The target is a cyclin-dependent kinases regulatory subunit from Protostomia.

Target sequence: MPHRIFYSDKYYDDKYEYRHVMLPKDLSKLVPKTHLMSETEWRSLGVQQSQGWVHYMIHEPEPHILLFRRPITTPPPKMDEDDDDDDK

Starting nanobody, numbered sequentially along the chain: EVQLVESGGGLVQPGGSLTLSCAASGSSIRGYVMAWYRQAPGKKRELVAEILGSSFTYYMDSVKGRFTISRDNAKNSVYLQMNSLRAEDTAVYYCAAKPLSLPSNDYPHWGQGTLVTVSS

A model of the two together, with the target as the first chain:
Amino acid sequence: MPHRIFYSDKYYDDKYEYRHVMLPKDLSKLVPKTHLMSETEWRSLGVQQSQGWVHYMIHEPEPHILLFRRPITTPPPKMDEDDDDDDK
Amino acid sequence: EVQLVESGGGLVQPGGSLTLSCAASGSSIRGYVMAWYRQAPGKKRELVAEILGSSFTYYMDSVKGRFTISRDNAKNSVYLQMNSLRAEDTAVYYCAAKPLSLPSNDYPHWGQGTLVTVSS
Repeated sequence: MPHRIFYSDKYYDDKYEYRHVMLPKDLSKLVPKTHLMSETEWRSLGVQQSQGWVHYMIHEPEPHILLFRRPITTPPPKMDEDDDDDDK
Repeated sequence: EVQLVESGGGLVQPGGSLTLSCAASGSSIRGYVMAWYRQAPGKKRELVAEILGSSFTYYMDSVKGRFTISRDNAKNSVYLQMNSLRAEDTAVYYCAAKPLSLPSNDYPHWGQGTLVTVSS
């Protein structure tokens, strides 16, 4: 587990771009086990990424890994969006 | 539909190394999450390693630092490099594939398995 939030590079299929976000242990305890998080919920954990990302499944082996996707897009970077980690 | 065939299993002494290979056919593995599972006798099948995208990996705690999953989309293949092998690593190892688009932890595609035996 990382000491801070880690953002993966993006990966793709024909329709979506994907990213996963790895939470440190103290934050991972706050991840709901009963539902997928809304944008407000995952932002409250400190996840900082652009609009449109959807928490689309729970990774049962490692719940601290949050799986996100959004429709494929090529927008310019926004102020409250992807940080440097999520681009690389 | 993607088909998966594992190879590279065998008998090895503790401390030894093996490289497992998983050859895919029928579809490109691009757009798939690829994984290695293992099942020891009398135990449930467990996720050993998983690779999402080009280089994002998960490993079960007991294999971290010893095992490395990799993929080569051009060769339509996935690998598991296993170093510093221990008796508890003895199992049938399975390659598994899941489309990125599938919002499920269940893998729909499995190989037949390859046996790894670690014994002195």

Nothing here has been measured, and every structure and change in binding is a model's prediction.

## Mutant 1: F56S and Y58R

In the binder's CDR2, F56 rests against target H20, and Y58 against target P61 and E62. Does F56S with Y58R reduce affinity for the target?

Yes, predicted affinity falls, and the starting design remains the current lead. No reliable bound pose emerges. Losing two aromatic rings probably removes useful packing, though neither swap can be blamed alone.

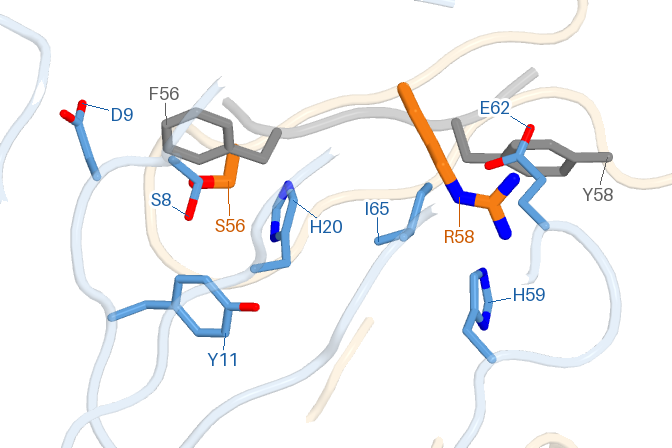
F56S and Y58R near target Y11, H20, H59 and E62, with old side chains gray, new ones orange and target residues blue. Dashes in these pictures mark polar contacts in a single prediction; the text goes by what most predictions agree on, which may be fewer bonds.

## Mutant 2: K98Y and S101V

In CDR3, K98 grazes target M57, while S101 makes backbone hydrogen bonds to target Y18 and R69. What is the likely effect of K98Y with S101V?

A loss in binding is predicted. The model cannot place this mutant with confidence. Branched valine may disturb the hydrogen-bonded backbone, or tyrosine may crowd the loop.

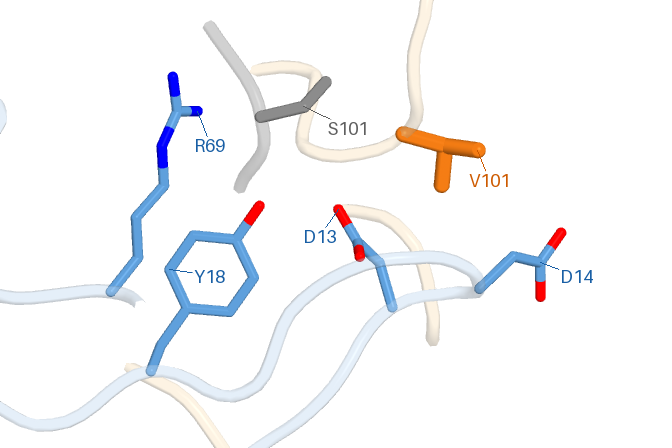
S101V laid onto the earlier design's pose, beside target D13, Y18 and R69.

## Mutant 3: L52I and T57I

Binder L52 touches target H20, while T57, also in CDR2, has no lasting target contact. Would L52I with T57I tighten or loosen the grip?

Tighten it, the model predicts, and both swaps enter the current lead. I52 now lies against target Y11, whose ring may suit its shape. Binder I57 still has no steady partner, but an indirect contribution cannot be excluded.

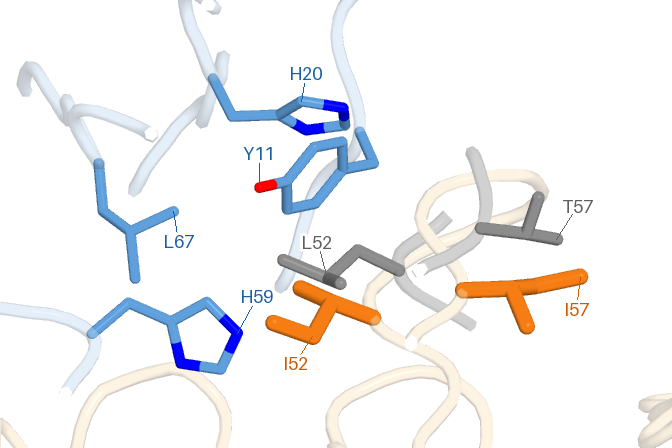
L52I and T57I with target Y11, H20, H59 and L67.

## Mutant 4: L100V

L100 in CDR3 nestles against target Y11 and Y18. Would the binder bind better or worse after L100V?

Much worse, by prediction, and no convincing complex forms. Valine is also hydrophobic, but it is shorter and branches nearer the backbone, so it may fail to reach both rings.

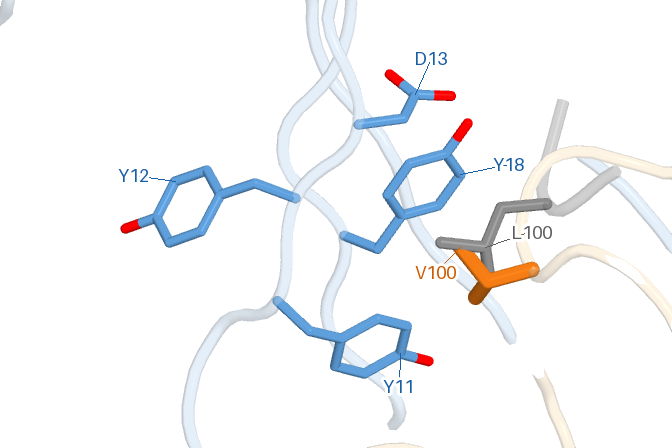
L100V among target Y11, Y12, D13 and Y18.

## Mutant 5: Y58K and S104L

Binder Y58 leans on target P61 and E62, and S104 in CDR3 only brushes target M57. Is the Y58K, S104L mutant a weaker or stronger partner?

Far weaker, the model suggests, leaving its position uncertain. Lysine might seem a match for acidic target E62, but it probably cannot replace a flat ring's packing. S104L may share the blame.

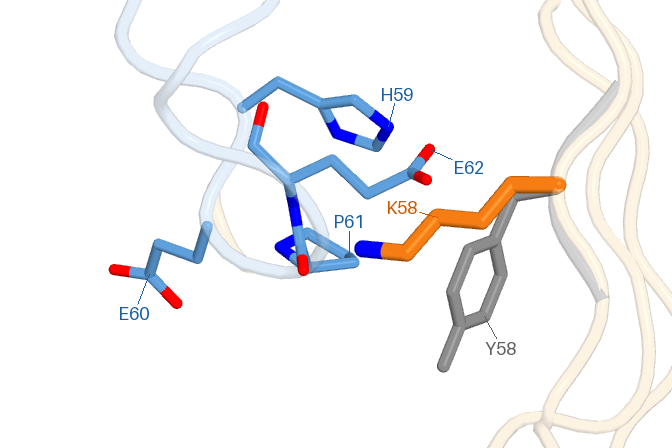
Y58K laid onto the earlier design's pose, near target H59, P61 and E62.

## Mutant 6: I52R

In the current lead, I52 contacts target Y11. Does the I52R mutant still hold onto the target as well as before?

Yes, and it is predicted to hold even better, so R52 is carried forward. Its partner is still target Y11, so the contacts alone do not explain the gain. Arginine's long chain and flat, positively charged tip may suit an aromatic ring better.

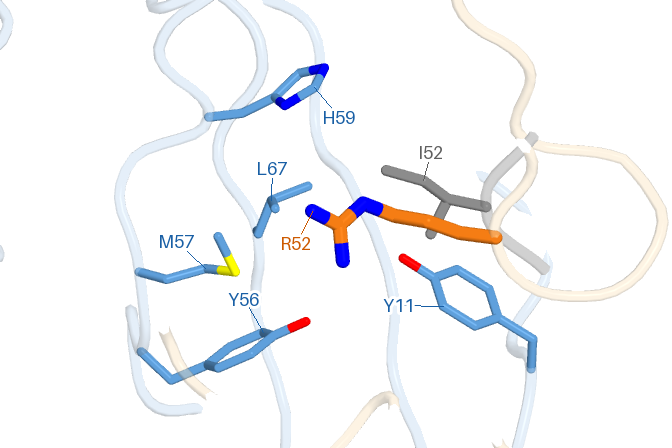
I52R with target Y11, Y56, M57, H59 and L67.

## Mutant 7: N105D

N105 in CDR3 hydrogen-bonds to the backbone of target I58 and E60 and also rests against E60. Does N105D reduce affinity?

Yes, computed affinity drops. D105 keeps a backbone bond to target E60 but loses the one to I58. It touches and hydrogen-bonds to target H59, which also gains a bond from binder E50. These additions apparently do not offset losing the amide's hydrogen-bond donor and placing a negative charge near target E60.

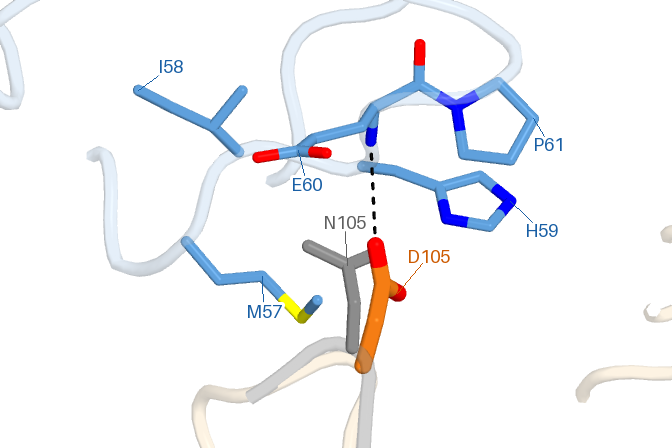
N105D beside target I58, H59 and E60.

## Mutant 8: N105R

The current lead retains N105 and its bonds to the backbone of target I58 and E60. What is the likely effect of N105R?

A large loss in binding is expected, with no dependable pose. Charge opposite to that of target E60 is evidently not enough, perhaps because arginine's bulky tip fits poorly so near the target backbone.

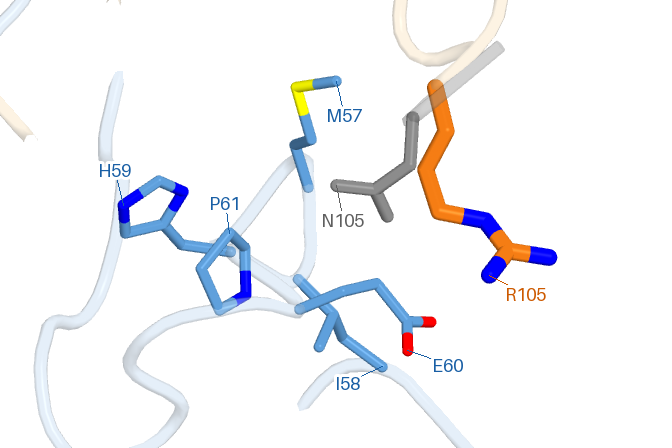
N105R beside target M57, I58, H59 and E60.

## Mutant 9: Y58M and S101G

Binder Y58 meets target P61 and E62, and binder S101 forms backbone bonds to target Y18 and R69. Would Y58M with S101G tighten or loosen the grip?

Loosen it greatly, in the model, which finds no clear arrangement. Glycine can still make backbone bonds but may leave CDR3 too flexible, while methionine lacks tyrosine's ring. Either could be responsible.

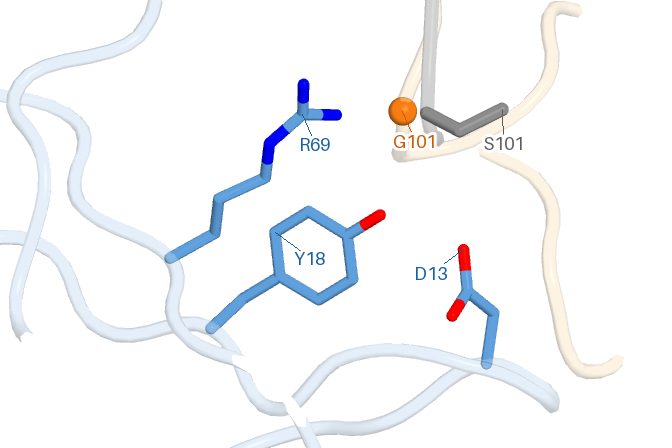
S101G near target D13, Y18 and R69.

## Mutant 10: L100I and N105R

Binder L100 sits against target Y11 and Y18, and binder N105 bonds to the target backbone at I58 and E60. Would binding be better or worse after L100I with N105R?

Far worse, the prediction says, and the pose is unresolved. N105R already causes a large predicted loss alone, so this says little about isoleucine at position 100.

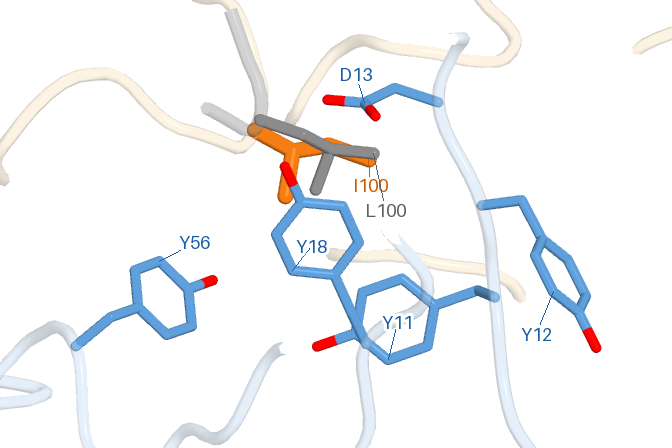
L100I with target Y11, Y12, Y18 and Y56.

## Mutant 11: L100R and N105P

Binder L100 again starts against target Y11 and Y18, and binder N105 beside target I58 and E60. Is the L100R, N105P mutant a weaker or stronger partner?

Much weaker, as modelled, with no trustworthy contacts to inspect. Arginine brings charge to a hydrophobic contact, while proline removes hydrogen-bond donors and constrains the loop. Both are plausible causes.

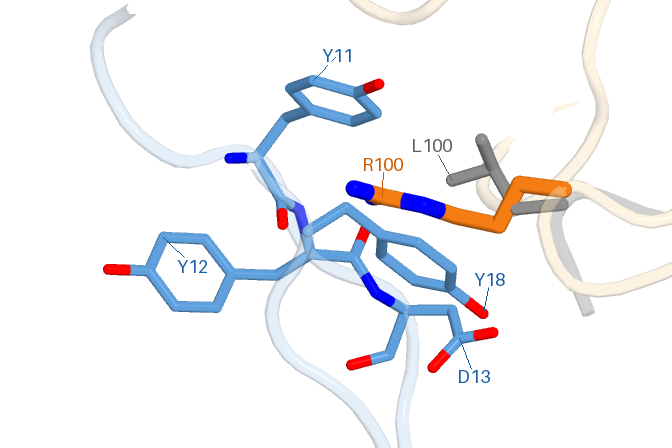
L100R laid onto the earlier design's pose, near target Y11, D13 and Y18.

## Mutant 12: E50D and N105M

In the current lead, E50 of CDR2 scarcely reaches target H59, and N105 bonds to the backbone of target I58 and E60. Does the E50D, N105M mutant hold on as well as before?

Yes, and far better by prediction, making it the current lead. D50 hydrogen-bonds to target H59, and M105 trades the backbone bonds for packing along target M57, H59 and E60. Binder F56 shifts from target I65 and L67 to S8 and Y11, and binder Y58 adds contact with target H59.

Flexible, uncharged methionine may follow this loop better than aspartate or arginine, and the shorter acid at 50 may meet the histidine more neatly. Neither swap is tested alone, so the credit belongs to the pair.

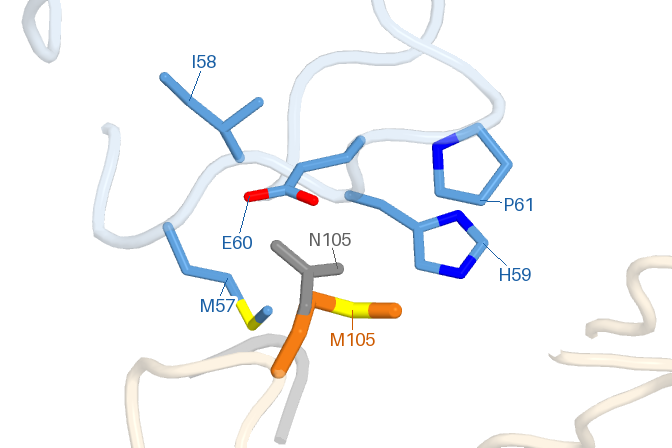
N105M alongside target M57, H59 and E60.

## Mutant 13: P103F

P103 in CDR3 lies against target Y56. Does P103F reduce affinity?

Yes, predicted affinity falls sharply, and the binder has no settled placement. Phenylalanine could in principle stack with tyrosine, but it is bulkier than proline and lacks the backbone restraint that may shape this loop.

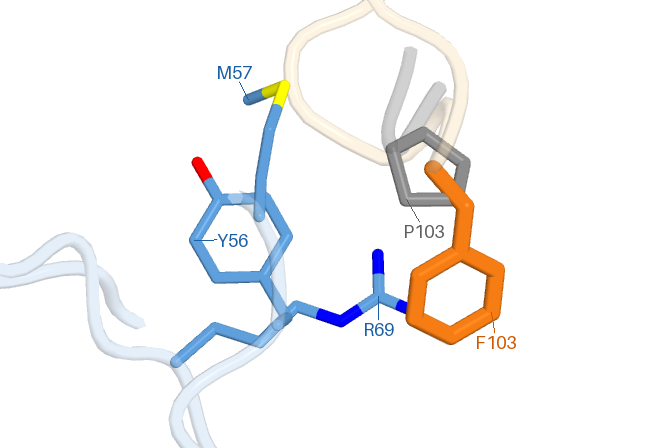
P103F near target Y56, M57 and R69.

## Mutant 14: D50N and Y58N

Binder D50 hydrogen-bonds to target H59, while binder Y58 spans target H59, P61 and E62. What is the likely effect of D50N with Y58N?

The model predicts a heavy loss in binding and offers no firm pose. Removing a charge and a ring together probably weakens two holds on the same target loop, in unknown shares.

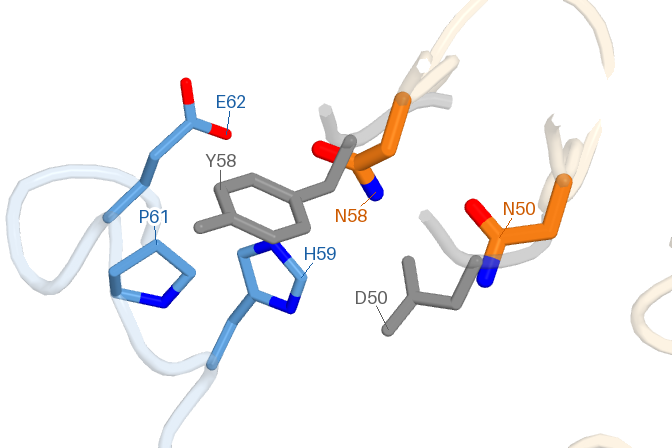
Y58N and D50N with target H59, P61 and E62.

## Mutant 15: G53S and Y58H

G53 in CDR2 skims target Y11, and binder Y58 covers target H59, P61 and E62. Would G53S with Y58H tighten or loosen the grip?

Loosen it considerably, as computed, leaving the complex ill defined. Histidine's ring may be too small or polar to stand in for tyrosine, or the CDR2 turn may need glycine's freedom.

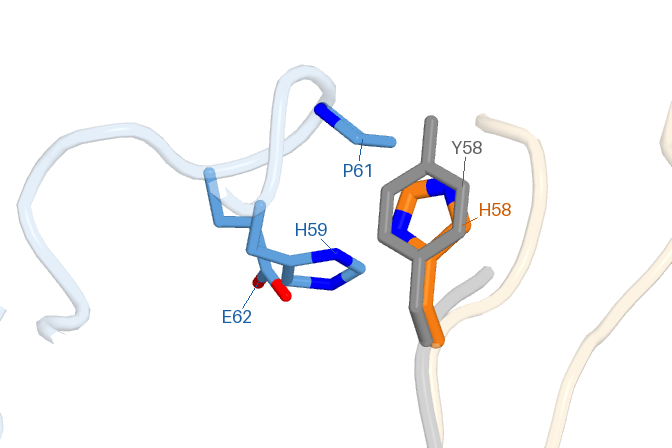
Y58H beside target H59, P61 and E62.

## Mutant 16: K98E and S101N

Binder K98 lightly touches target M57. Binder S101 now contacts target Y16 besides making backbone bonds to Y18 and R69. Would binding be better or worse after K98E with S101N?

Much worse, according to the model, with no credible docking. Asparagine may be too large for serine's place, and the charge reversal may unsettle CDR3. The two effects cannot be separated.

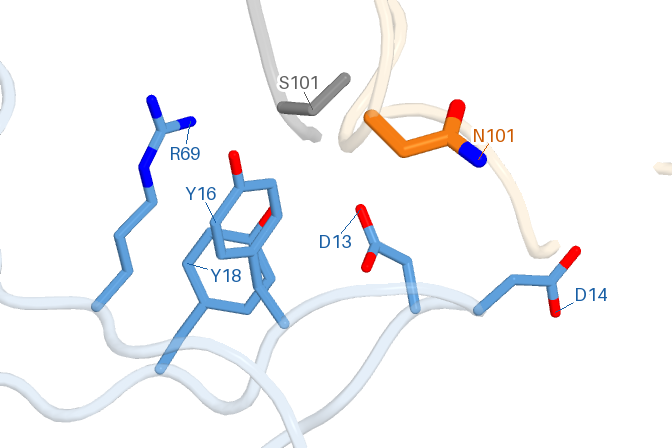
S101N laid onto the earlier design's pose, near target Y16, Y18 and R69.

## Mutant 17: P103T

Binder P103 still rests on target Y56. Is the P103T mutant a weaker or stronger partner?

Far weaker, the prediction indicates. T103 also touches target Y56, so the contacts do not explain the drop. Since small and large replacements both fare badly, proline's rigidity may be what matters.

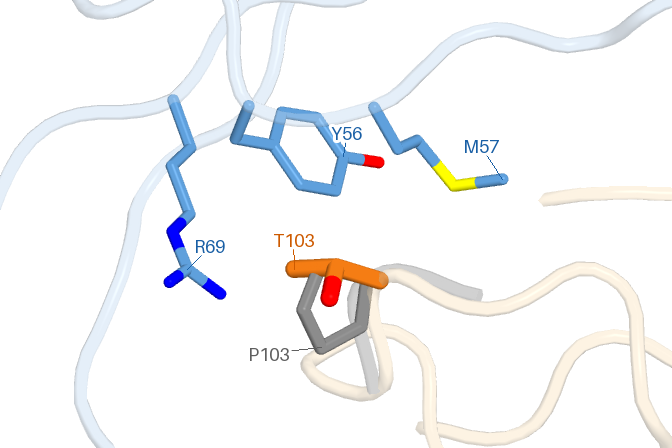
P103T with target Y56, M57 and R69.

## Mutant 18: R52A and Y58M

Binder R52 lies on target Y11, and binder Y58 on target H59, P61 and E62. Does the R52A, Y58M mutant hold on as well as before?

No, its predicted hold is much poorer. A52 still meets target Y11. M58 touches target H59 and I65 but leaves P61 and E62, and binder S101 loses target Y16. Both alanine's small surface and the missing ring may contribute.

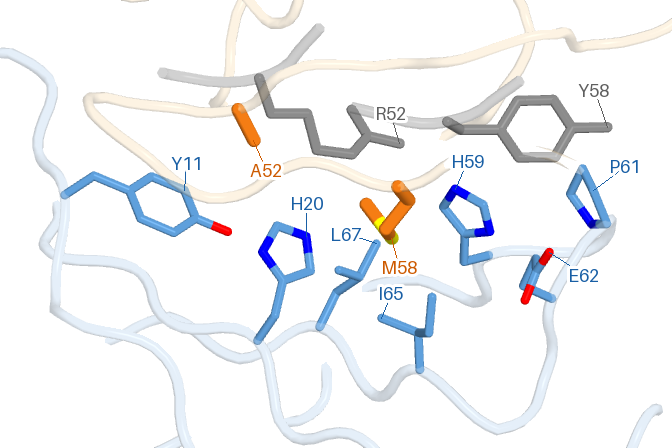
Y58M and R52A with target Y11, H59, P61, E62 and I65.

## The best design

Mutant 12 is the best overall, carrying E50D, L52R, T57I and N105M relative to the start. It is predicted to bind far better than the starting nanobody, with moderate confidence in the modelled interface.

Final sequence: EVQLVESGGGLVQPGGSLTLSCAASGSSIRGYVMAWYRQAPGKKRELVADIRGSSFIYYMDSVKGRFTISRDNAKNSVYLQMNSLRAEDTAVYYCAAKPLSLPSMDYPHWGQGTLVTVSS

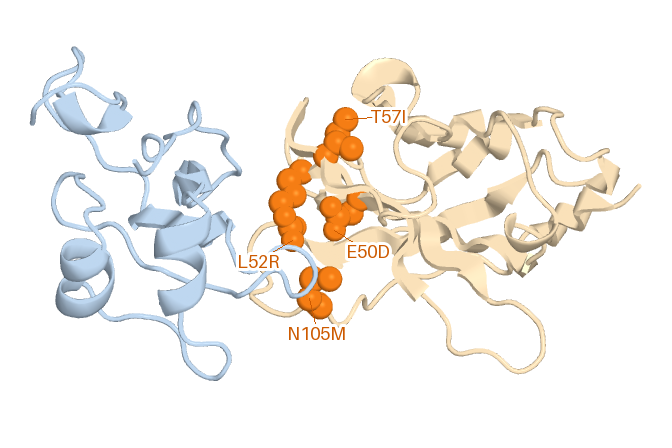
The final complex, with the target pale blue, the binder pale orange and side chains that differ from the start as orange spheres.

## What this target wants

Along the target loop from M57 to E62, the predictions favor a short acid at binder position 50, bonded to target H59, paired with a flexible, uncharged methionine at 105. They also favor keeping binder Y58 over target H59, P61 and E62. Every mutant replacing it fares worse, although each carries a second swap.

Around target Y11 and Y18, they favor arginine at binder position 52 and leucine at 100, with binder F56 supplying aromatic packing on target S8, Y11 and H20. In CDR3, they support keeping the small S101 with its backbone bonds to target Y18 and R69, and the rigid P103 against target Y56.

The clearest predicted hazards are shortening binder L100 to valine, replacing P103, and putting aspartate or arginine at 105. Warnings about binder positions 53, 56, 58, 98, 101 and 104, and about neutralizing D50, rest only on paired swaps.